A methionine, set among other methionines and histidines on the strands of a copper(I)-binding protein, marks the site we are studying. That protein is our target, and the binder is a helical minibinder of 80 residues.

Target sequence: MNARTTRTLAAALCLTAALAISGCSSSSSGSDSSSNASAGTKAGESAKPKMTVSGAFMPEPVNDKMAGAFMVIKNDSKTADKLLGVTSPLSDDLQVHETKDQKMQQVQSMDVPAGGELNLERGGNHIMFMGLKNKPNVGDKVTVELRFEKADPVKVELDVKERTYNPQNSTAH

Starting binder: QSEELRKKAKKALEYFLKHQIAGVPLTDEERKEMLKLFSEVLGKEAGEIFYNYEEEAKRNGGKVKFMSEKDLLKLFKFAQ

Predicted complex (target, then binder):
Amino acid sequence: MNARTTRTLAAALCLTAALAISGCSSSSSGSDSSSNASAGTKAGESAKPKMTVSGAFMPEPVNDKMAGAFMVIKNDSKTADKLLGVTSPLSDDLQVHETKDQKMQQVQSMDVPAGGELNLERGGNHIMFMGLKNKPNVGDKVTVELRFEKADPVKVELDVKERTYNPQNSTAH
Amino acid sequence: QSEELRKKAKKALEYFLKHQIAGVPLTDEERKEMLKLFSEVLGKEAGEIFYNYEEEAKRNGGKVKFMSEKDLLKLFKFAQ
Repeated sequence: MNARTTRTLAAALCLTAALAISGCSSSSSGSDSSSNASAGTKAGESAKPKMTVSGAFMPEPVNDKMAGAFMVIKNDSKTADKLLGVTSPLSDDLQVHETKDQKMQQVQSMDVPAGGELNLERGGNHIMFMGLKNKPNVGDKVTVELRFEKADPVKVELDVKERTYNPQNSTAH
Repeated sequence: QSEELRKKAKKALEYFLKHQIAGVPLTDEERKEMLKLFSEVLGKEAGEIFYNYEEEAKRNGGKVKFMSEKDLLKLFKFAQ
């Protein structure tokens, strides 16, 4: 009966500041009060997201030119975040790659959904090292630091595994 | 002519990185181009080694089979 009309009065207040918008009086600025409520995500009054990482590994590189890195990044918070970059003492050039329709490309960020995870896996999205200062061997650890838009940085140790290691592809016959 | 060969070699390396490092299977079009590029840059045997790995990936539901050390050494031998 009145549920949908009662909300109109609140929108009308927003419309006042943006008259130009409601035929344009929709408050360009009245909606600011509404958007201000939704914009509480920056630096958030609430707790920032906290990331946990599992299954982190690097297949043993062929040489000191290129290596892949894979892991699962979990965001158990209700605040979405983005992976912005990765650094390591091992390389000056780490790239985050998206794989879509069998095409991979470097991206500037990847979403880490609220209450979800970002899977970086062989055959999918991944981290690529372009140039290594030395070639690690099976059994070594390689440190990376993940940088997020909202969460604090996370240091991760990659286990260097055999070149053929892929925990996601065990459907052999 | 050597500049054209270097461009082909860079493209072949990009396909190798995608396939053997990232583990992303090549598309049908990329696979055919890769066979051609590897054969032209490294010789027919090198092209066939990689082509056979990609054929196996295609038959195995797109799952990349990573090269053995033996086959990798063959490829690098041809790169000399």

The methionine is the target's Met104, which lies against the binder's first helix. Every structure and outcome here comes from computation, not measurement. Each round makes one mutation in the parent, the best design so far.

## Round 1: L72F

Q: Leu72, in binder helix 4, rests against the target's Arg163. Tell me if L72F compromises binding.

A: No, predicted binding is intact and about the same. The ring touches the target's Val62 as well as Arg163, to no clear benefit, so the parent stays.

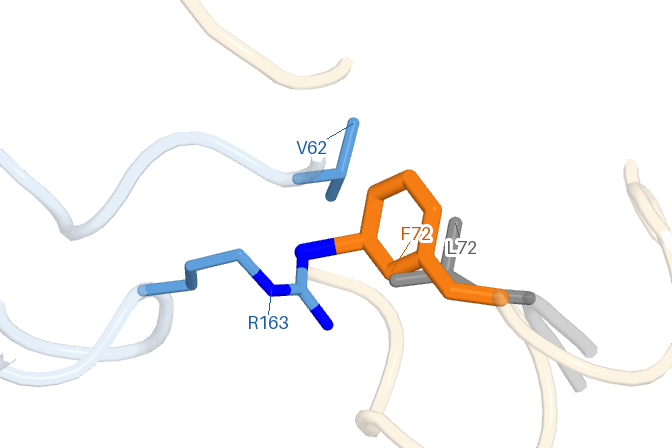
L72F beside target Val62 and Arg163, with the old side chain gray, the new one orange and the target's residues blue. In every panel, a dashed line is a polar contact in that particular model; a bond that most other predictions lack is treated as absent in the text.

## Round 2: L72Q

Q: Now the same leucine beside target Arg163 becomes polar. What does L72Q do to target engagement?

A: Probably nothing, by the prediction. Glutamine touches target Val62 and hydrogen-bonds to Arg163, while binder Ala22 loses contact with target Met104. We keep the parent.

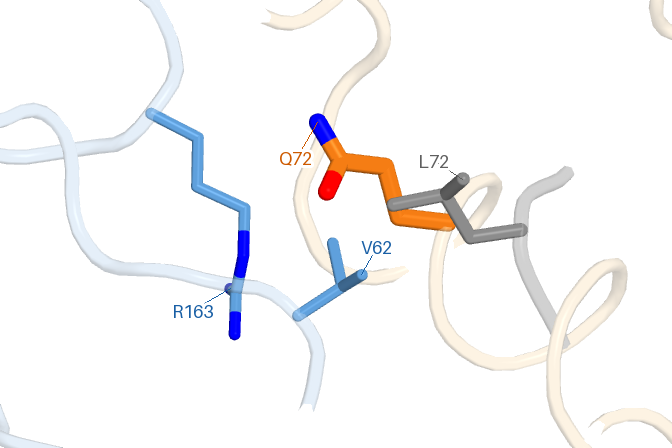
L72Q with target Val62 and Arg163.

## Round 3: F66L

Q: Phe66, in a binder loop, lies against the target's Arg122, Thr164 and Asn166. Would the F66L variant outcompete the parent?

A: No, it is predicted to lose. The variant cannot be placed reliably on the target, so its contacts are unknown. Perhaps leucine cannot replace the ring's broad surface. Phe66 stays.

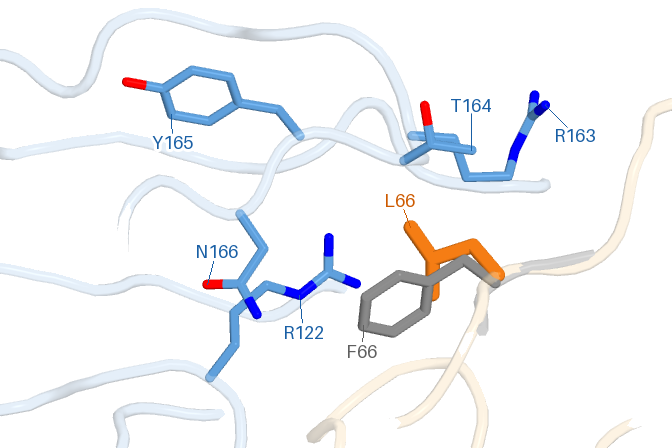
F66L laid onto the parent's pose, near target Arg122, Thr164 and Asn166.

## Round 4: T27V

Q: The binder's loop residue Thr27 only grazes target Gln102. Is T27V predicted to be an improvement on the parent?

A: No, they are roughly equal. Valine settles against Gln102, but that contact seems to matter little, and the mutation is dropped.

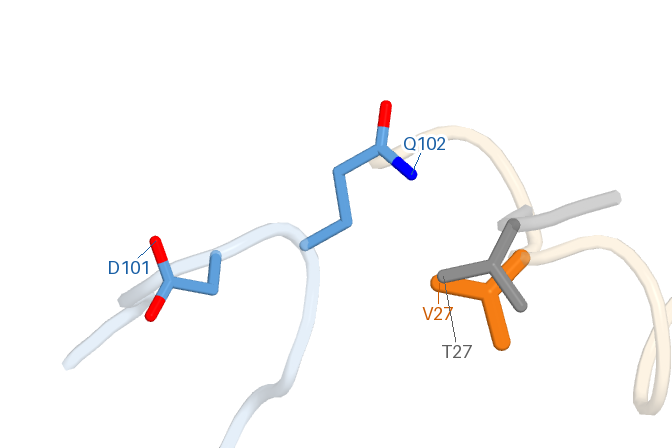
T27V with target Asp101 and Gln102.

## Round 5: L72M

Q: Return to binder Leu72 and its neighbour, target Arg163. Does L72M strengthen binding?

A: Yes, modelled binding strengthens, and this becomes the parent. Methionine touches target Val62 and Arg163, but so do phenylalanine and glutamine, so contacts alone do not explain the gain. A flexible, unbranched, nonpolar chain may simply fit better.

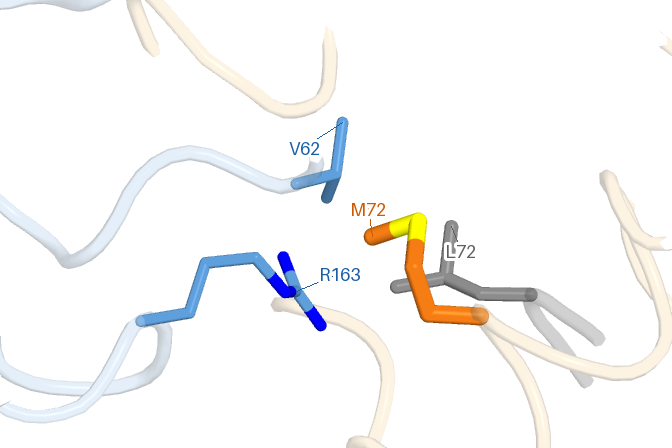
L72M with target Val62 and Arg163.

## Round 6: K18D

Q: Lys18, in binder helix 1, leans on target Met104 and hydrogen-bonds to the backbone of target Gln102. Tell me if K18D compromises binding.

A: It doesn't; predicted binding is far stronger, and we carry the mutation forward. Aspartate touches target Met66 and Met104. Binder Glu14 now reaches Met66 and binder His19 reaches Met104, although some contacts disappear, including binder Leu17 with target Met128 and binder Met72 with target Arg163. Plausibly, removing a long, positive side chain lets the helix sit better against the methionines.

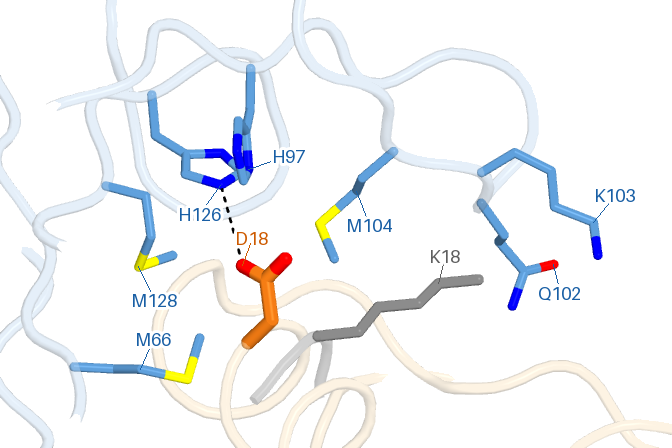
K18D with target Met66, Gln102, Lys103 and Met104.

## Round 7: F66T

Q: Binder Phe66 now contacts target Arg122 and Thr164. Can you predict the consequence of F66T for target engagement?

A: Weaker engagement is expected, so the parent stands. Threonine touches target Arg163 and Thr164 but loses Arg122. Together with the leucine result, this suggests that the position benefits from a large aromatic face, which can lie along an arginine.

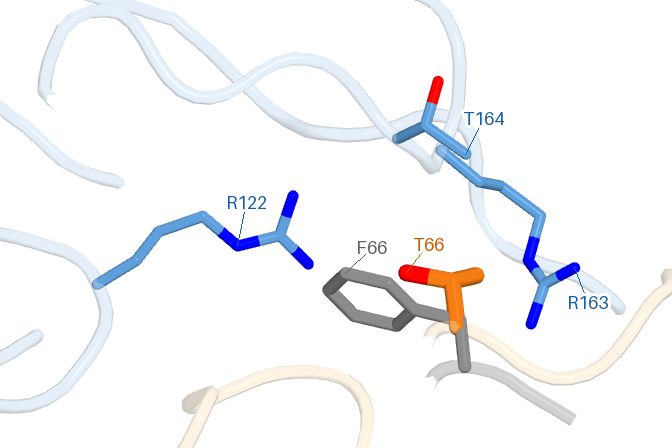
F66T with target Arg122, Arg163 and Thr164.

## Round 8: G23S

Q: Gly23, in a binder loop, makes only glancing contact with target Gly123. Would the G23S variant outcompete the parent?

A: Plausibly not; they look evenly matched in the prediction. Serine hydrogen-bonds to target Arg122, and binder Asp18 to target His97. Such bonds may only repay the cost of displacing water. Glycine stays.

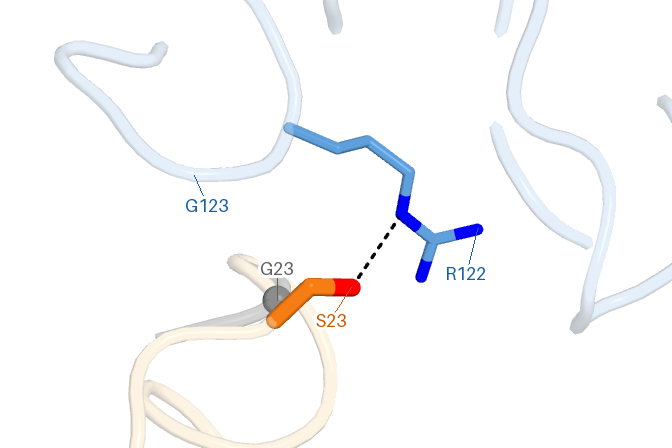
G23S with target Arg122 and Gly123.

## Round 9: E14L

Q: Glu14, in binder helix 1, lies against target Met66. Would you say E14L is predicted to improve on the parent?

A: Yes, it is an improvement and becomes the parent. Leucine contacts target Lys65 and Met66, although binder Leu26 loses its backbone hydrogen bond to target Gln102. A nonpolar side chain probably suits the methionine and the lysine's hydrocarbon stem better than a carboxylate does.

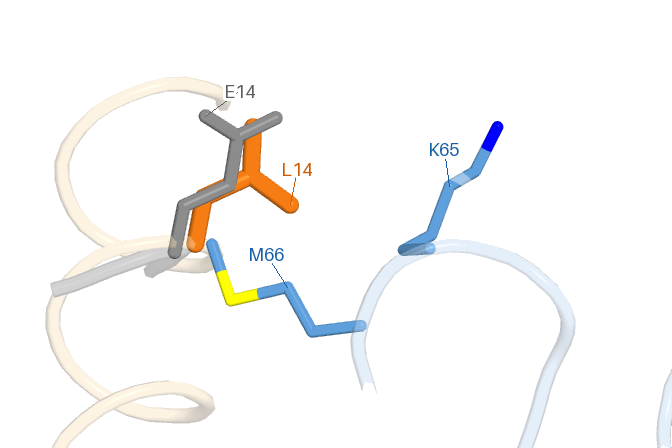
E14L with target Lys65 and Met66.

## Round 10: S68P

Q: The binder's loop residue Ser68 just brushes target Arg163. Does S68P strengthen binding?

A: No, computed binding stays about the same. Proline remains at the fringe of Arg163, and binder Met72 loses contact with target Val62. The loop seems to tolerate a stiffer residue, but the parent is unchanged.

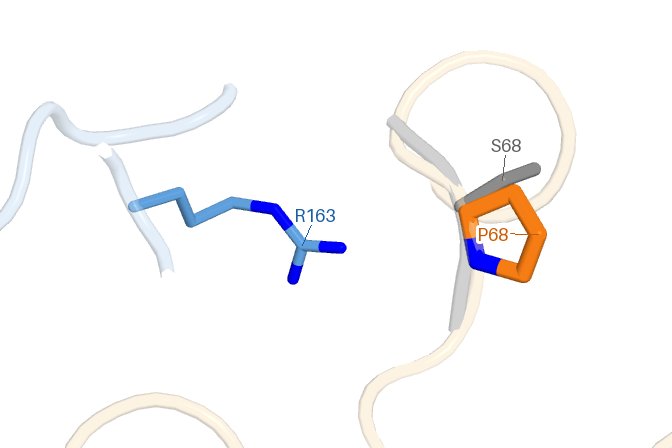
S68P with target Arg163.

## Round 11: D18A

Q: Binder Asp18 sits against target Met66 and Met104. Tell me if D18A compromises binding.

A: No, predicted binding is essentially unchanged. Alanine keeps only the Met66 contact, while binder Leu26 and Thr27 pick up contacts with target Gln102. The negative charge looks dispensable, which suggests that the earlier gain comes from removing lysine. Asp18 remains in the parent.

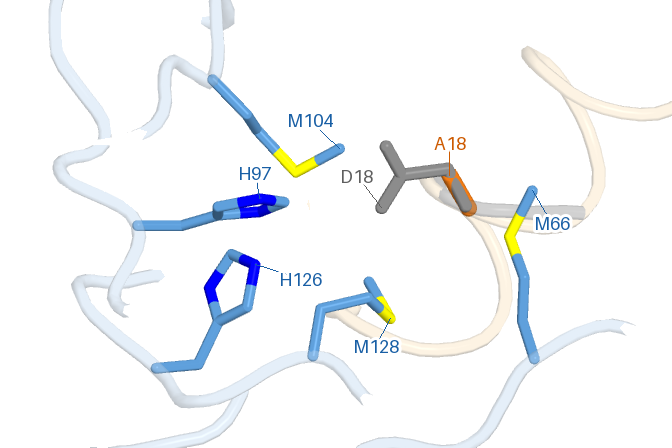
D18A with target Met66, His97 and Met104.

## Round 12: L17K

Q: Leu17, in binder helix 1, touches target Met66. What consequence do you predict for target engagement with L17K?

A: Much weaker engagement is predicted, and leucine stays. Lysine still reaches Met66, but binder Leu14 loses its hold on target Lys65 and Met66. A positive charge on this nonpolar patch, close to Lys65, probably unsettles that stretch of helix.

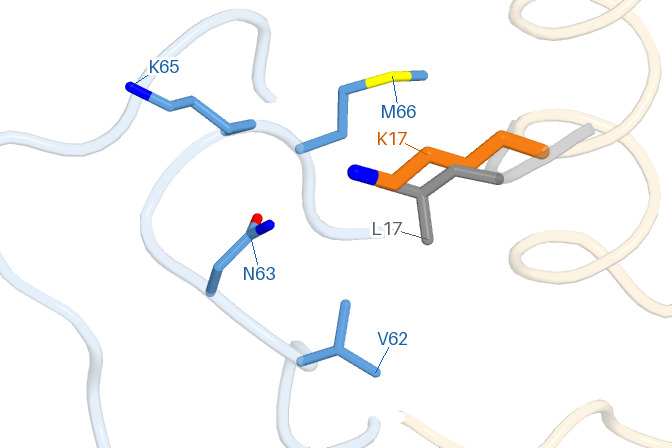
L17K with target Val62, Asn63, Lys65 and Met66.

## Round 13: D18N

Q: Consider binder Asp18 again, against target Met66 and Met104. Would the D18N variant outcompete the parent?

A: Plausibly not; the computation has them level, and we keep the parent. Neutral asparagine touches the same methionines, again suggesting that a short side chain serves here with or without the negative charge.

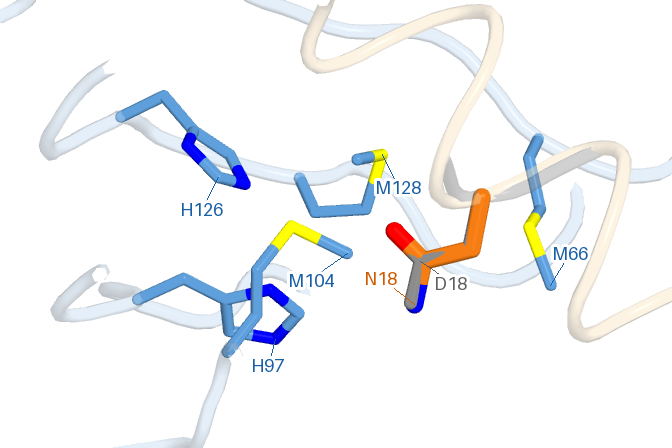
D18N with target Met66, His97 and Met104.

## Round 14: A22L

Q: Ala22, in binder helix 1, nestles against target Met104 and His126, and its backbone hydrogen-bonds to that of target Gly123. Is A22L predicted to be an improvement?

A: No, it is a large step backward, and alanine stays. No dependable bound arrangement emerges, so we can only infer that leucine is too big for the space.

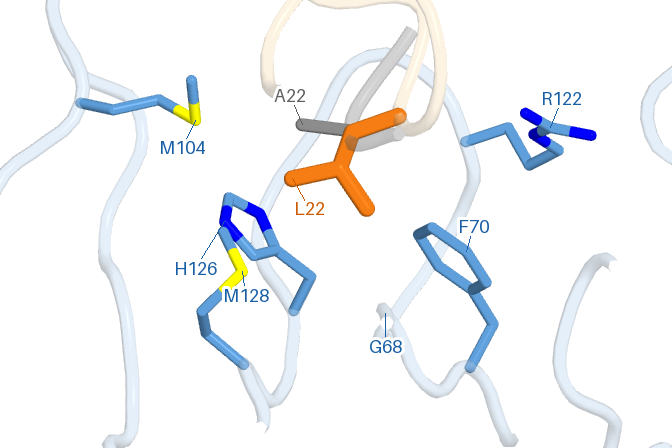
A22L with target Phe70, Met104, His126 and Met128.

## Round 15: A22I

Q: The same binder alanine, beside target Met104, Gly123 and His126, now becomes isoleucine. Does A22I strengthen binding?

A: No, modelled binding gets far weaker, and the parent stands. Isoleucine keeps the backbone hydrogen bond and also reaches target Phe70, Arg122 and Met128. Given the leucine result, these extra contacts probably reflect crowding.

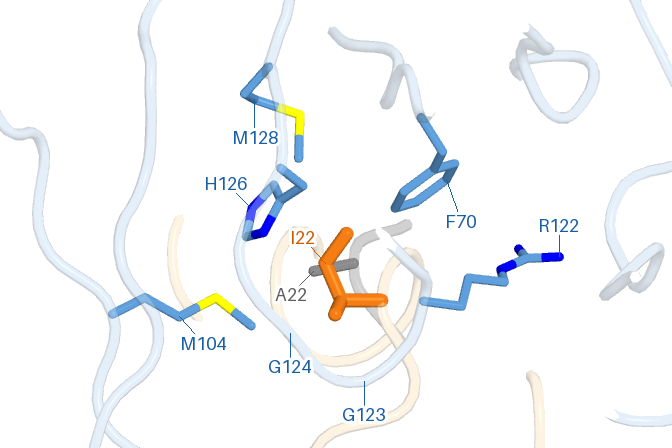
A22I with target Phe70, Met104, Arg122, Gly123, His126 and Met128.

## What the target wants

The best design is E14L+K18D+L72M. It is predicted to bind far better than the start, and its interface is modelled with confidence.

Final binder: QSEELRKKAKKALLYFLDHQIAGVPLTDEERKEMLKLFSEVLGKEAGEIFYNYEEEAKRNGGKVKFMSEKDMLKLFKFAQ

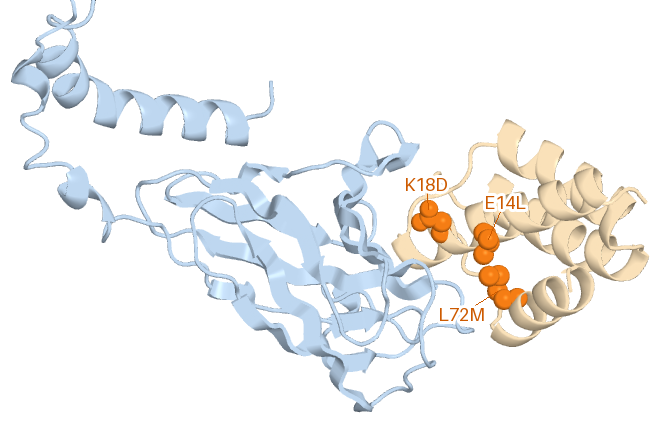
The whole final complex, with the target pale blue, the binder pale orange and the side chains of E14L+K18D+L72M as orange spheres.

The predictions favor a largely nonpolar face on binder helix 1, laid across the target's Met66, Met104 and Met128. On the binder, that means leucine at 14 and 17, a short side chain at 18 (aspartate, asparagine or alanine), and a small residue such as alanine at 22. Binder Ile21 and Val24 also line the interface, and backbone hydrogen bonds reach target Arg122 and Gly123, though no round isolates their contributions.

Elsewhere, the predictions favor an aromatic ring at binder position 66, against target Arg122 and Thr164, and methionine at binder position 72, beside target Val62. They argue against lysine at binder positions 17 and 18, bulk at 22 and smaller side chains at 66. An added contact or hydrogen bond often leaves predicted binding unchanged, so first match each side chain's size and polarity to the patch it faces.